# Substitutions in a nanobody directed at a RelE/ParE family toxin

The target was a bacterial type II toxin-antitoxin system RelE/ParE family toxin.

Target sequence: MAQVRLSARAFADLERIFEFIADRDPARALQTVQRIREAVMILERHPLIGRPVEEGRRELVMAHGRGTYVALYRWFPAEEGVLVLAVRHGCEAGHED

Starting nanobody, numbered sequentially rather than by an antibody scheme: EVQLVESGGGLVQAGGSLRLSCAASGFTFSDYRMFWYRQAPGKQRVVVASIRGDGTTGYSNSVKGRFTISRDNAKNTVYLQMNSLKPEDTAVYYCARLERGGLDVEAHWGQGTQVTVSS

This is the structural model for those sequences.
């Protein structure tokens, strides 16, 4: 199984998503972040499940309720590791470094 | 250390109102989002309201339009004004500060204050 890690940017993205939802519905905010974390752990067994994008990165599309979230990640086969680089809501612009 | 002390609970008839207070100490209060949770008998503790340091508020669907969260950063106090109370609002109410926007499981809780709404 691959070891999944979140970058500092990905943690900040999750905090931003939480804060945005919690401004209206704190119960949904807690639920959403929990579901995103759970969904990202799928990459432990299936690191290639996300669609390939440029520069050797991949995107995992995560549906939750009426919302869609996208995790940008990189798979490192030699280390059996996944690094989640960013997380966004499906209505946001694409991920940027 | 972080301390949160809730007060203002009591027994009230359906349709009535109560105002809860939470006195906070041990941290820079204005920097943190504060929450009210409640726990009804035999149920899990659930969040009902949140408020940012800048005053931006959020509510769960079960209390929208009836409850108002507010804060006074000069007094390090968060409030919950509860109007149009229903028997299903009967619970122990907790003030909370969550770490890292809820990403960590750690929370700082008060001792809670009982609210009982009679029909």

Every structure and binding outcome described here was predicted computationally, and none was measured.

## R to L at position 100

With R changed to L at position 100, in CDR3, predicted affinity rose sharply. The starting nanobody could not be placed reliably on the target, whereas the mutant settled with L100 against the target's helical residues L14, E15 and V33. This largely nonpolar patch probably suited leucine better than a long, charged arginine. The mutant became the parent, meaning the best design so far, from which later mutants were made and against which they were compared.

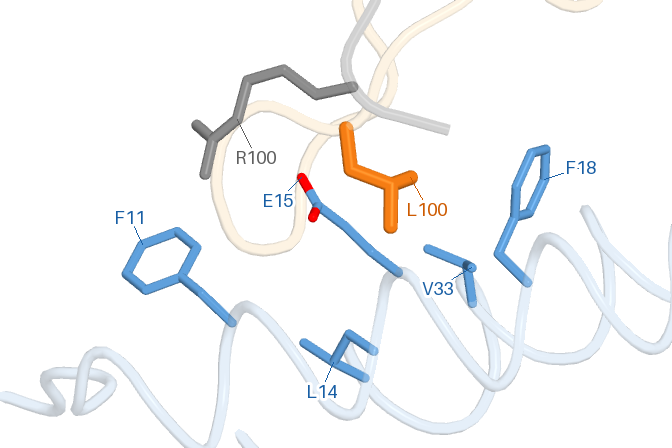
R to L at position 100, with the old side chain in gray, the new one in orange and target residues F11, L14, E15, F18 and V33 in blue. Only one of the repeated predictions is pictured each time, with dashes for its possible hydrogen bonds; a bond that most other predictions lack is treated as absent in the text.

## R to I at position 33

The substitution of R to I at position 33, in CDR1, gave a large loss in computed affinity. R33 had formed salt bridges with target E19 and D23 and hydrogen bonds to the backbone of E19 and A22. Isoleucine can supply neither interaction, and the nanobody adopted a different pose, in which I33 only grazed target I49. The parent was kept.

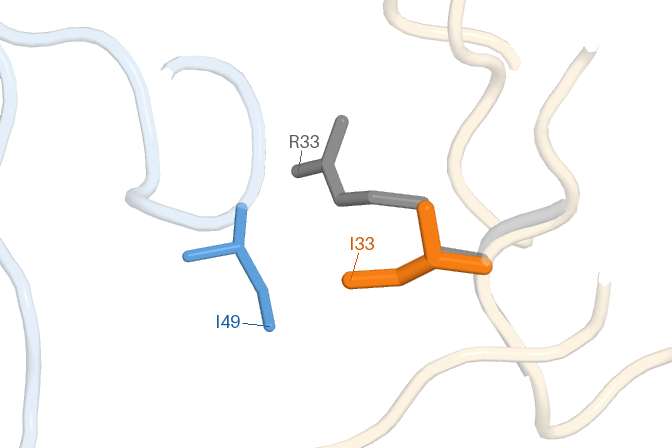
R to I at position 33 beside target I49, with the old binder superimposed on the new pose.

## Y to G at position 59 and G to Y at position 101

The mutant with Y to G at position 59 and G to Y at position 101 looked neither better nor worse than the parent in the predictions, and was not retained. In CDR2, the backbone hydrogen bond from Y59 to target R24 disappeared, while in CDR3, Y101 brushed target F11 as lightly as glycine had. Binder R52 gained packing on target D23, and L103 on target L14 and I36, whereas binder T56 left D23 and L100 left E15. These gains and losses may have cancelled.

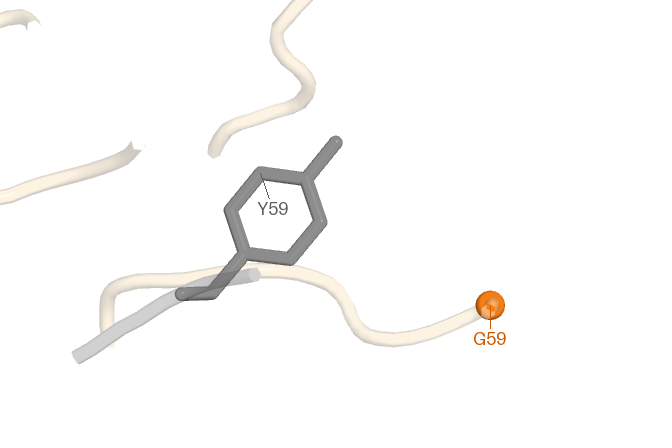
Y to G at position 59, with the old binder superimposed on the new pose and no target residue near enough to draw.

## S to N at position 50

On changing S to N at position 50, in CDR2, affinity was expected to stay about level. Like serine, asparagine hydrogen-bonded to the backbone of target A22 and rested on P26, suggesting that either small, neutral, polar residue could serve. Binder R33 lost its own bond to A22 at no evident cost. Serine was kept.

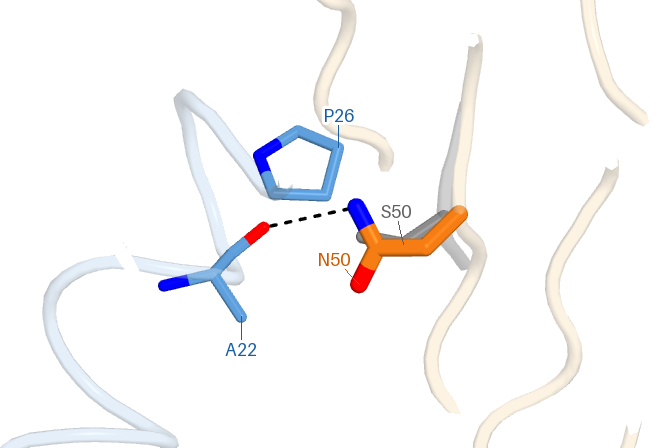
S to N at position 50, with target A22 and P26.

## G to R at position 101

Assessed against the target, G to R at position 101 brought a gain in predicted affinity and was carried into the new parent. Arginine, like glycine, made only marginal contact with target F11, so the contacts did not explain the gain.

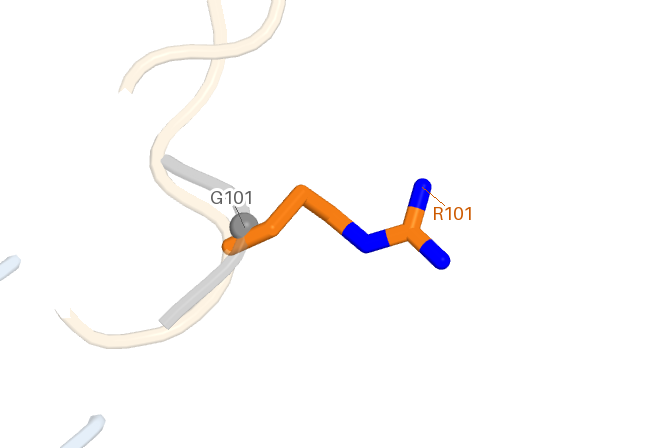
G to R at position 101, with no target residue near enough to draw.

## G to S at position 102

The mutant with G to S at position 102 was modelled as binding about as well as the parent, and was set aside. Both residues merely skimmed target L6, F11 and L14, so the added hydroxyl apparently found no partner. Binder L100 lost its packing on target V33 without a clear penalty.

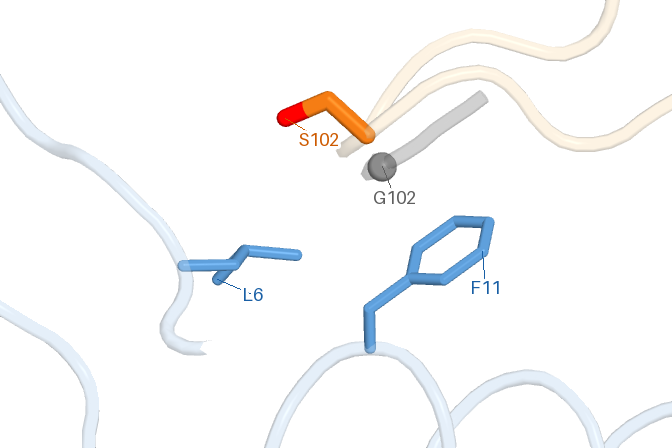
G to S at position 102, near target L6 and F11.

## Y to Q at position 59 and L to R at position 103

When Y to Q at position 59 was combined with L to R at position 103, predicted affinity fell steeply. L103 had lain against target L6, R37 and V40, whereas R103 made only a backbone hydrogen bond to R37, and Q59 lacked the bond to target R24. Binder V47 also lost target L30, and L100 lost L14 and V33. A new salt bridge from binder R101 to target E15 and a backbone hydrogen bond from G102 to R37 did not compensate. A positive charge was plausibly ill suited to a nonpolar site beside a target arginine, although both substitutions may have contributed. Neither was kept.

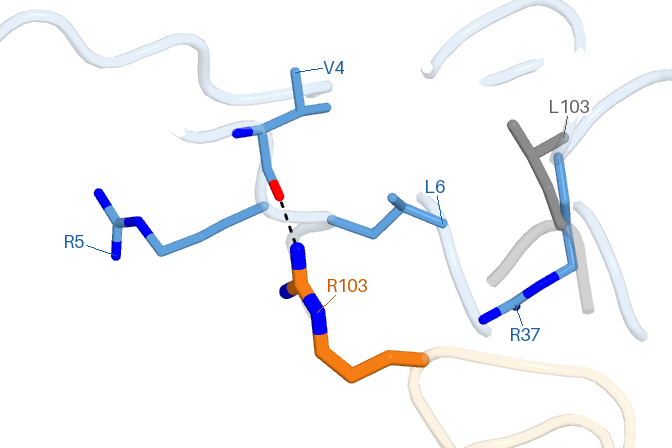
L to R at position 103 with target V4, R5, L6 and R37, the old binder superimposed on the new pose.

## G to N at position 58 and L to Y at position 103

The pairing of G to N at position 58 with L to Y at position 103 produced a large computed loss in affinity and was discarded. N58 pressed against target D23 and R24, which glycine had scarcely reached. Y103 lay on target L6, L14 and R37 and made a backbone hydrogen bond to Q34, but lacked leucine's contact with V40. The pose shifted: binder V105 gained target F18 while F35 lost it, V47 left target A27, and R33 lost its bond to A22. Added bulk at either site may have displaced the nanobody.

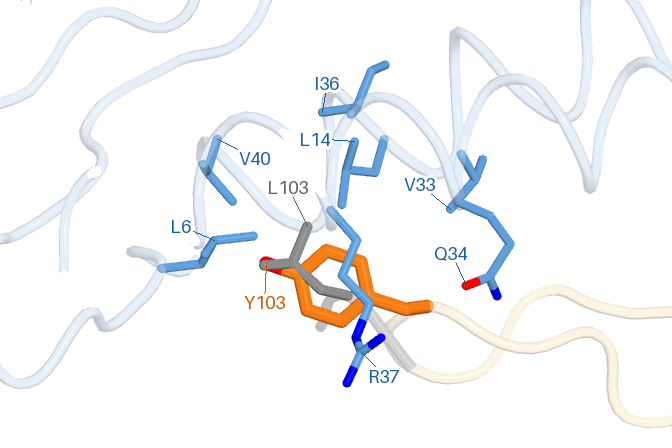
L to Y at position 103, among target L6, L14, V33, Q34, I36, R37 and V40.

## Y to E at position 59

The mutant with Y to E at position 59 looked like a worse binder than the parent in the predictions, so tyrosine stayed. E59 lay loosely near target R24 and P26, without the backbone hydrogen bond to R24. Because that bond joined main-chain atoms, tyrosine may have acted indirectly, by holding the binder's backbone in place.

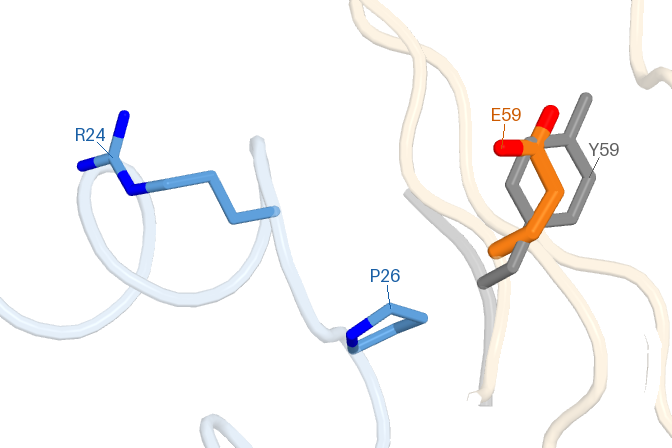
Y to E at position 59, with target R24 and P26.

## Y to W at position 59 and D to S at position 104

With Y to W at position 59 and D to S at position 104, affinity was expected to decrease, and the parent stood. Tryptophan, though aromatic, did not preserve the backbone bond to target R24, and neutral S104 could not replace the salt bridge from D104 to target R37. The costs of the two losses could not be separated.

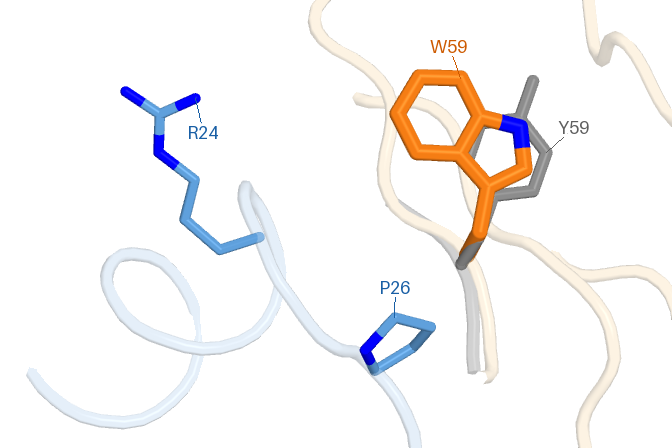
Y to W at position 59, with target R24 and P26.

## F to Y at position 35 and L to R at position 100

Together, F to Y at position 35 and L to R at position 100 gave a large loss in modelled affinity and were rejected. In CDR1, Y35 retained phenylalanine's packing on target F18 and P26. L100 had by now engaged target L14, E15, F18 and V33, of which arginine kept only F18, and binder V105 lost target L30. Given the earlier single substitution at position 100, arginine was the likelier cause.

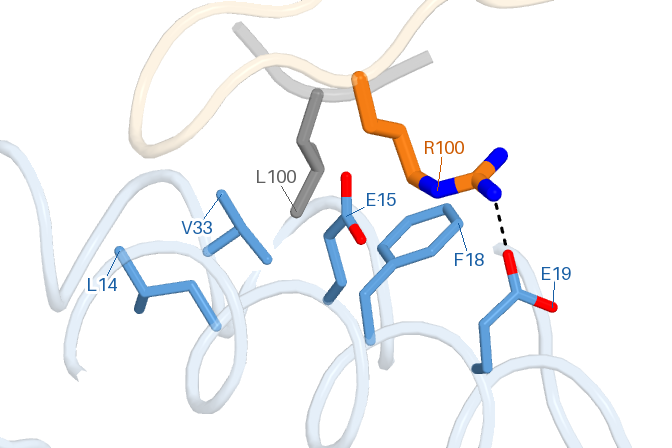
L to R at position 100, with target L14, E15, F18, E19 and V33.

## S to T at position 50 and Y to F at position 59

The mutant with S to T at position 50 and Y to F at position 59 was predicted to bind less well than the parent, and was dropped. T50 still rested on target P26 but lost the hydrogen bond to A22, and F59 lost the backbone bond to target R24. Binder R33 also lost its bond to A22, F35 left P26, and V105 left target L30. Even these conservative substitutions seemed to disturb the fit, though neither was tested alone.

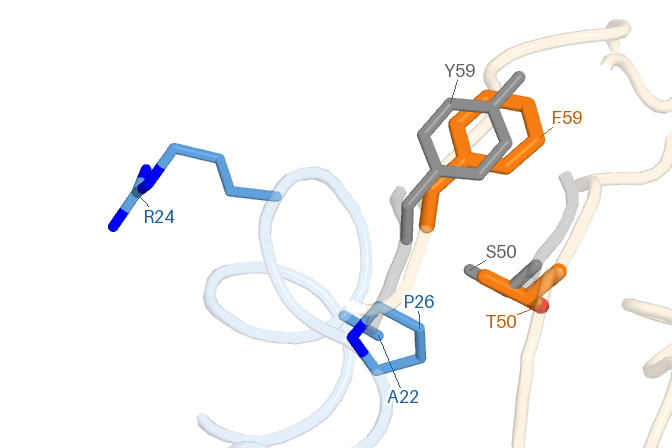
S to T at position 50 and Y to F at position 59, with target A22, R24 and P26.

## R to I at position 33 in the parent carrying R101

When R to I at position 33 was repeated in this later parent, predicted affinity again dropped sharply. Without the arginine that had engaged target E19, A22 and D23, no reliable binding pose emerged. R33 was retained.

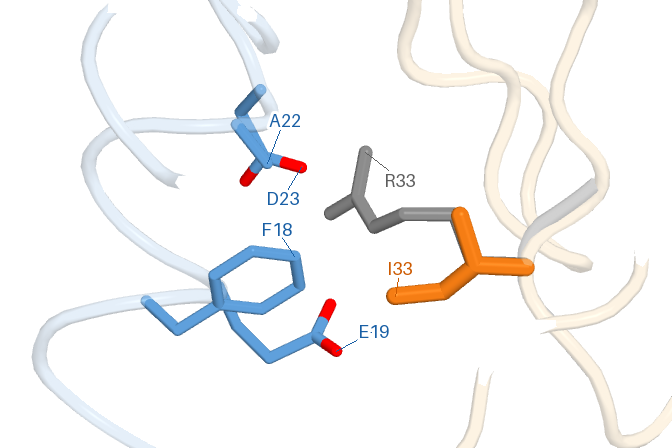
R to I at position 33 with target F18, E19, A22 and D23, the mutant superimposed on the parent's pose.

## R to M at position 33

The substitution of R to M at position 33 caused a large computed loss in affinity, and was not adopted. The mutant could not be confidently positioned on the target. Methionine is long and flexible but uncharged, which suggested that target E19 and D23 called for arginine's charge and hydrogen-bond donors as well as its reach.

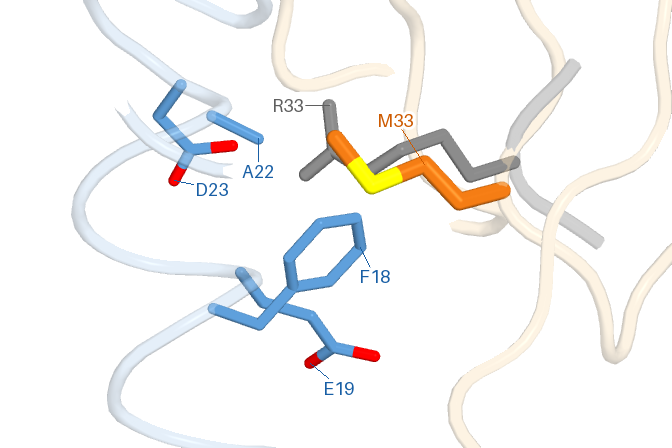
R to M at position 33, with target F18, E19, A22 and D23.

## T to S at position 57 and L to F at position 103

The mutant with T to S at position 57 and L to F at position 103 looked like a better binder in the predictions, and became the parent. S57, like threonine, hardly engaged target D23 and R24. F103 kept leucine's contacts with target L6, R37 and V40 and extended to L14, I36 and M41. The gain came despite the loss of the salt bridge from binder D104 to R37 and of V105 packing on target L30. Fuller coverage of the nonpolar surface by the ring was the plausible explanation, but no mutant isolated it.

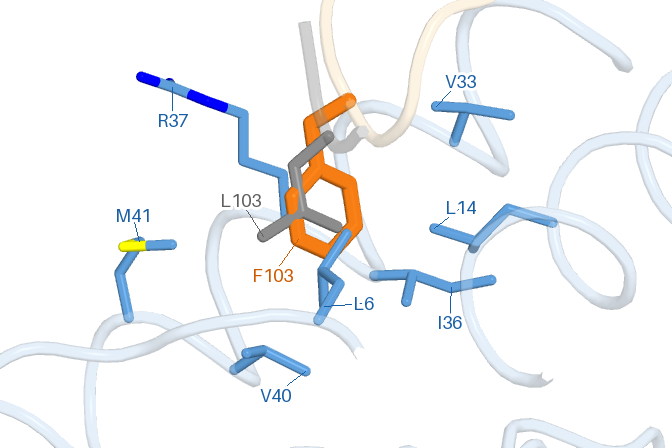
L to F at position 103, among target L6, L14, V33, I36, R37, V40 and M41.

## S to D at position 50 and R to K at position 101

With S to D at position 50 and R to K at position 101, affinity was predicted to fall greatly, and neither was kept. S50 had bonded to target A22 and lain on P26, while R101 had only brushed target F11; the mutant had no dependable pose. Aspartate, a poor partner for a backbone carbonyl and negatively charged like nearby target D23, may have been responsible, although lysine could not be excluded.

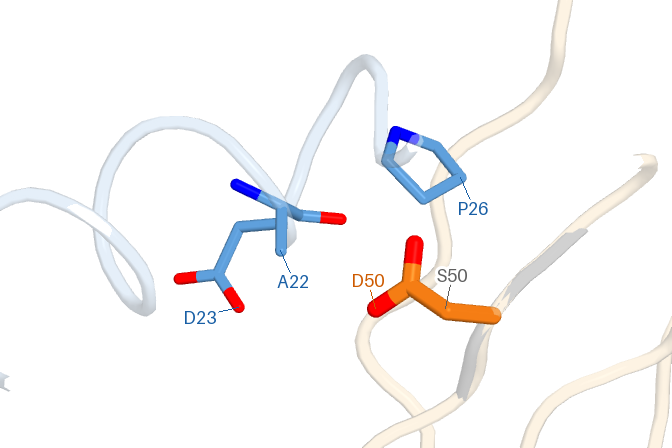
S to D at position 50 with target A22, D23 and P26, the mutant superimposed on the parent's pose.

## R to H at position 33 and F to V at position 35

Combining R to H at position 33 with F to V at position 35 gave a large loss in predicted affinity, leaving the parent unchanged. No trustworthy complex was obtained. Histidine, shorter and mostly neutral, was unlikely to reproduce the salt bridges to target E19 and D23, and valine offered less surface than phenylalanine to target F18 and P26. Their separate contributions remained unknown.

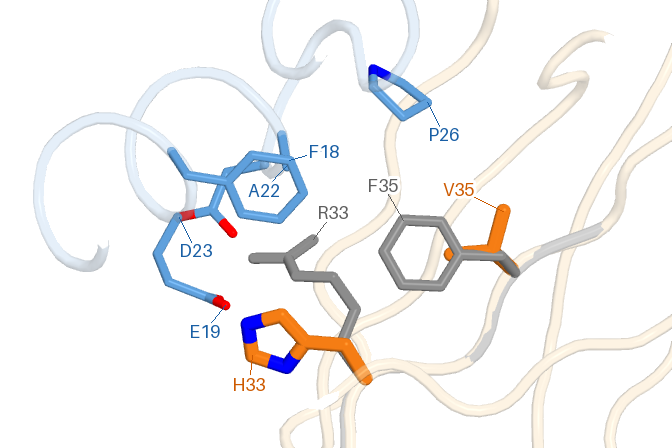
R to H at position 33 and F to V at position 35 with target F18, E19, A22, D23 and P26, the mutant superimposed on the parent's pose.

## The resulting design and the target's preferences

The best design carried T to S at position 57, R to L at position 100, G to R at position 101 and L to F at position 103. It was predicted to bind far better than the starting nanobody, through a confidently modelled interface.

Final sequence: EVQLVESGGGLVQAGGSLRLSCAASGFTFSDYRMFWYRQAPGKQRVVVASIRGDGTSGYSNSVKGRFTISRDNAKNTVYLQMNSLKPEDTAVYYCARLELRGFDVEAHWGQGTQVTVSS

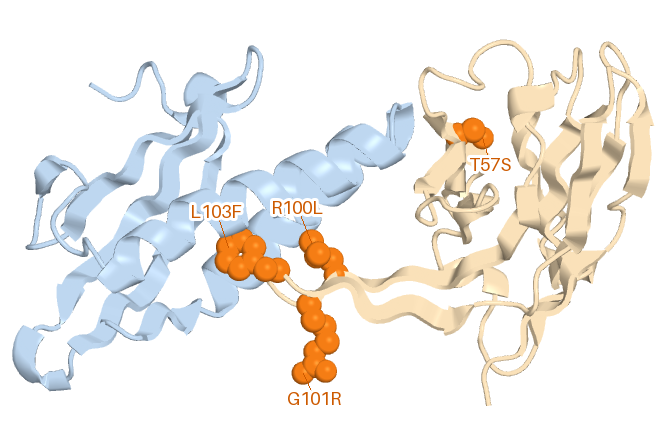
The final complex, with the target in pale blue, the binder in pale orange and the side chains that differ from the start as orange spheres.

The predictions favored a binder that met the target's nonpolar helical surface with hydrophobic CDR3 side chains: leucine at position 100 against target L14, F18 and V33, and phenylalanine at position 103 across L6, L14, I36, R37, V40 and M41. Binder F35 continued this packing over target F18 and P26, and framework V47 over P26, A27 and L30. Arginine was preferred to glycine at position 101, for no reason visible in the contacts.

Along the target's more polar stretch from E19 to R24, the predictions favored arginine at binder position 33 above all, paired with E19 and D23. Binder R52 added a salt bridge to D23, and T56 rested on the same residue. Position 50 suited a small, neutral hydrogen-bond donor to target A22, either serine or asparagine, and of the residues tried at position 59 only tyrosine kept the backbone bond to target R24.

The predictions argued against replacing binder R33, or placing arginine at position 100 or glutamate at position 59. Less certainly, since they appeared only in double mutants, aspartate or threonine at position 50, valine at position 35, and arginine or tyrosine at position 103 were also disfavored.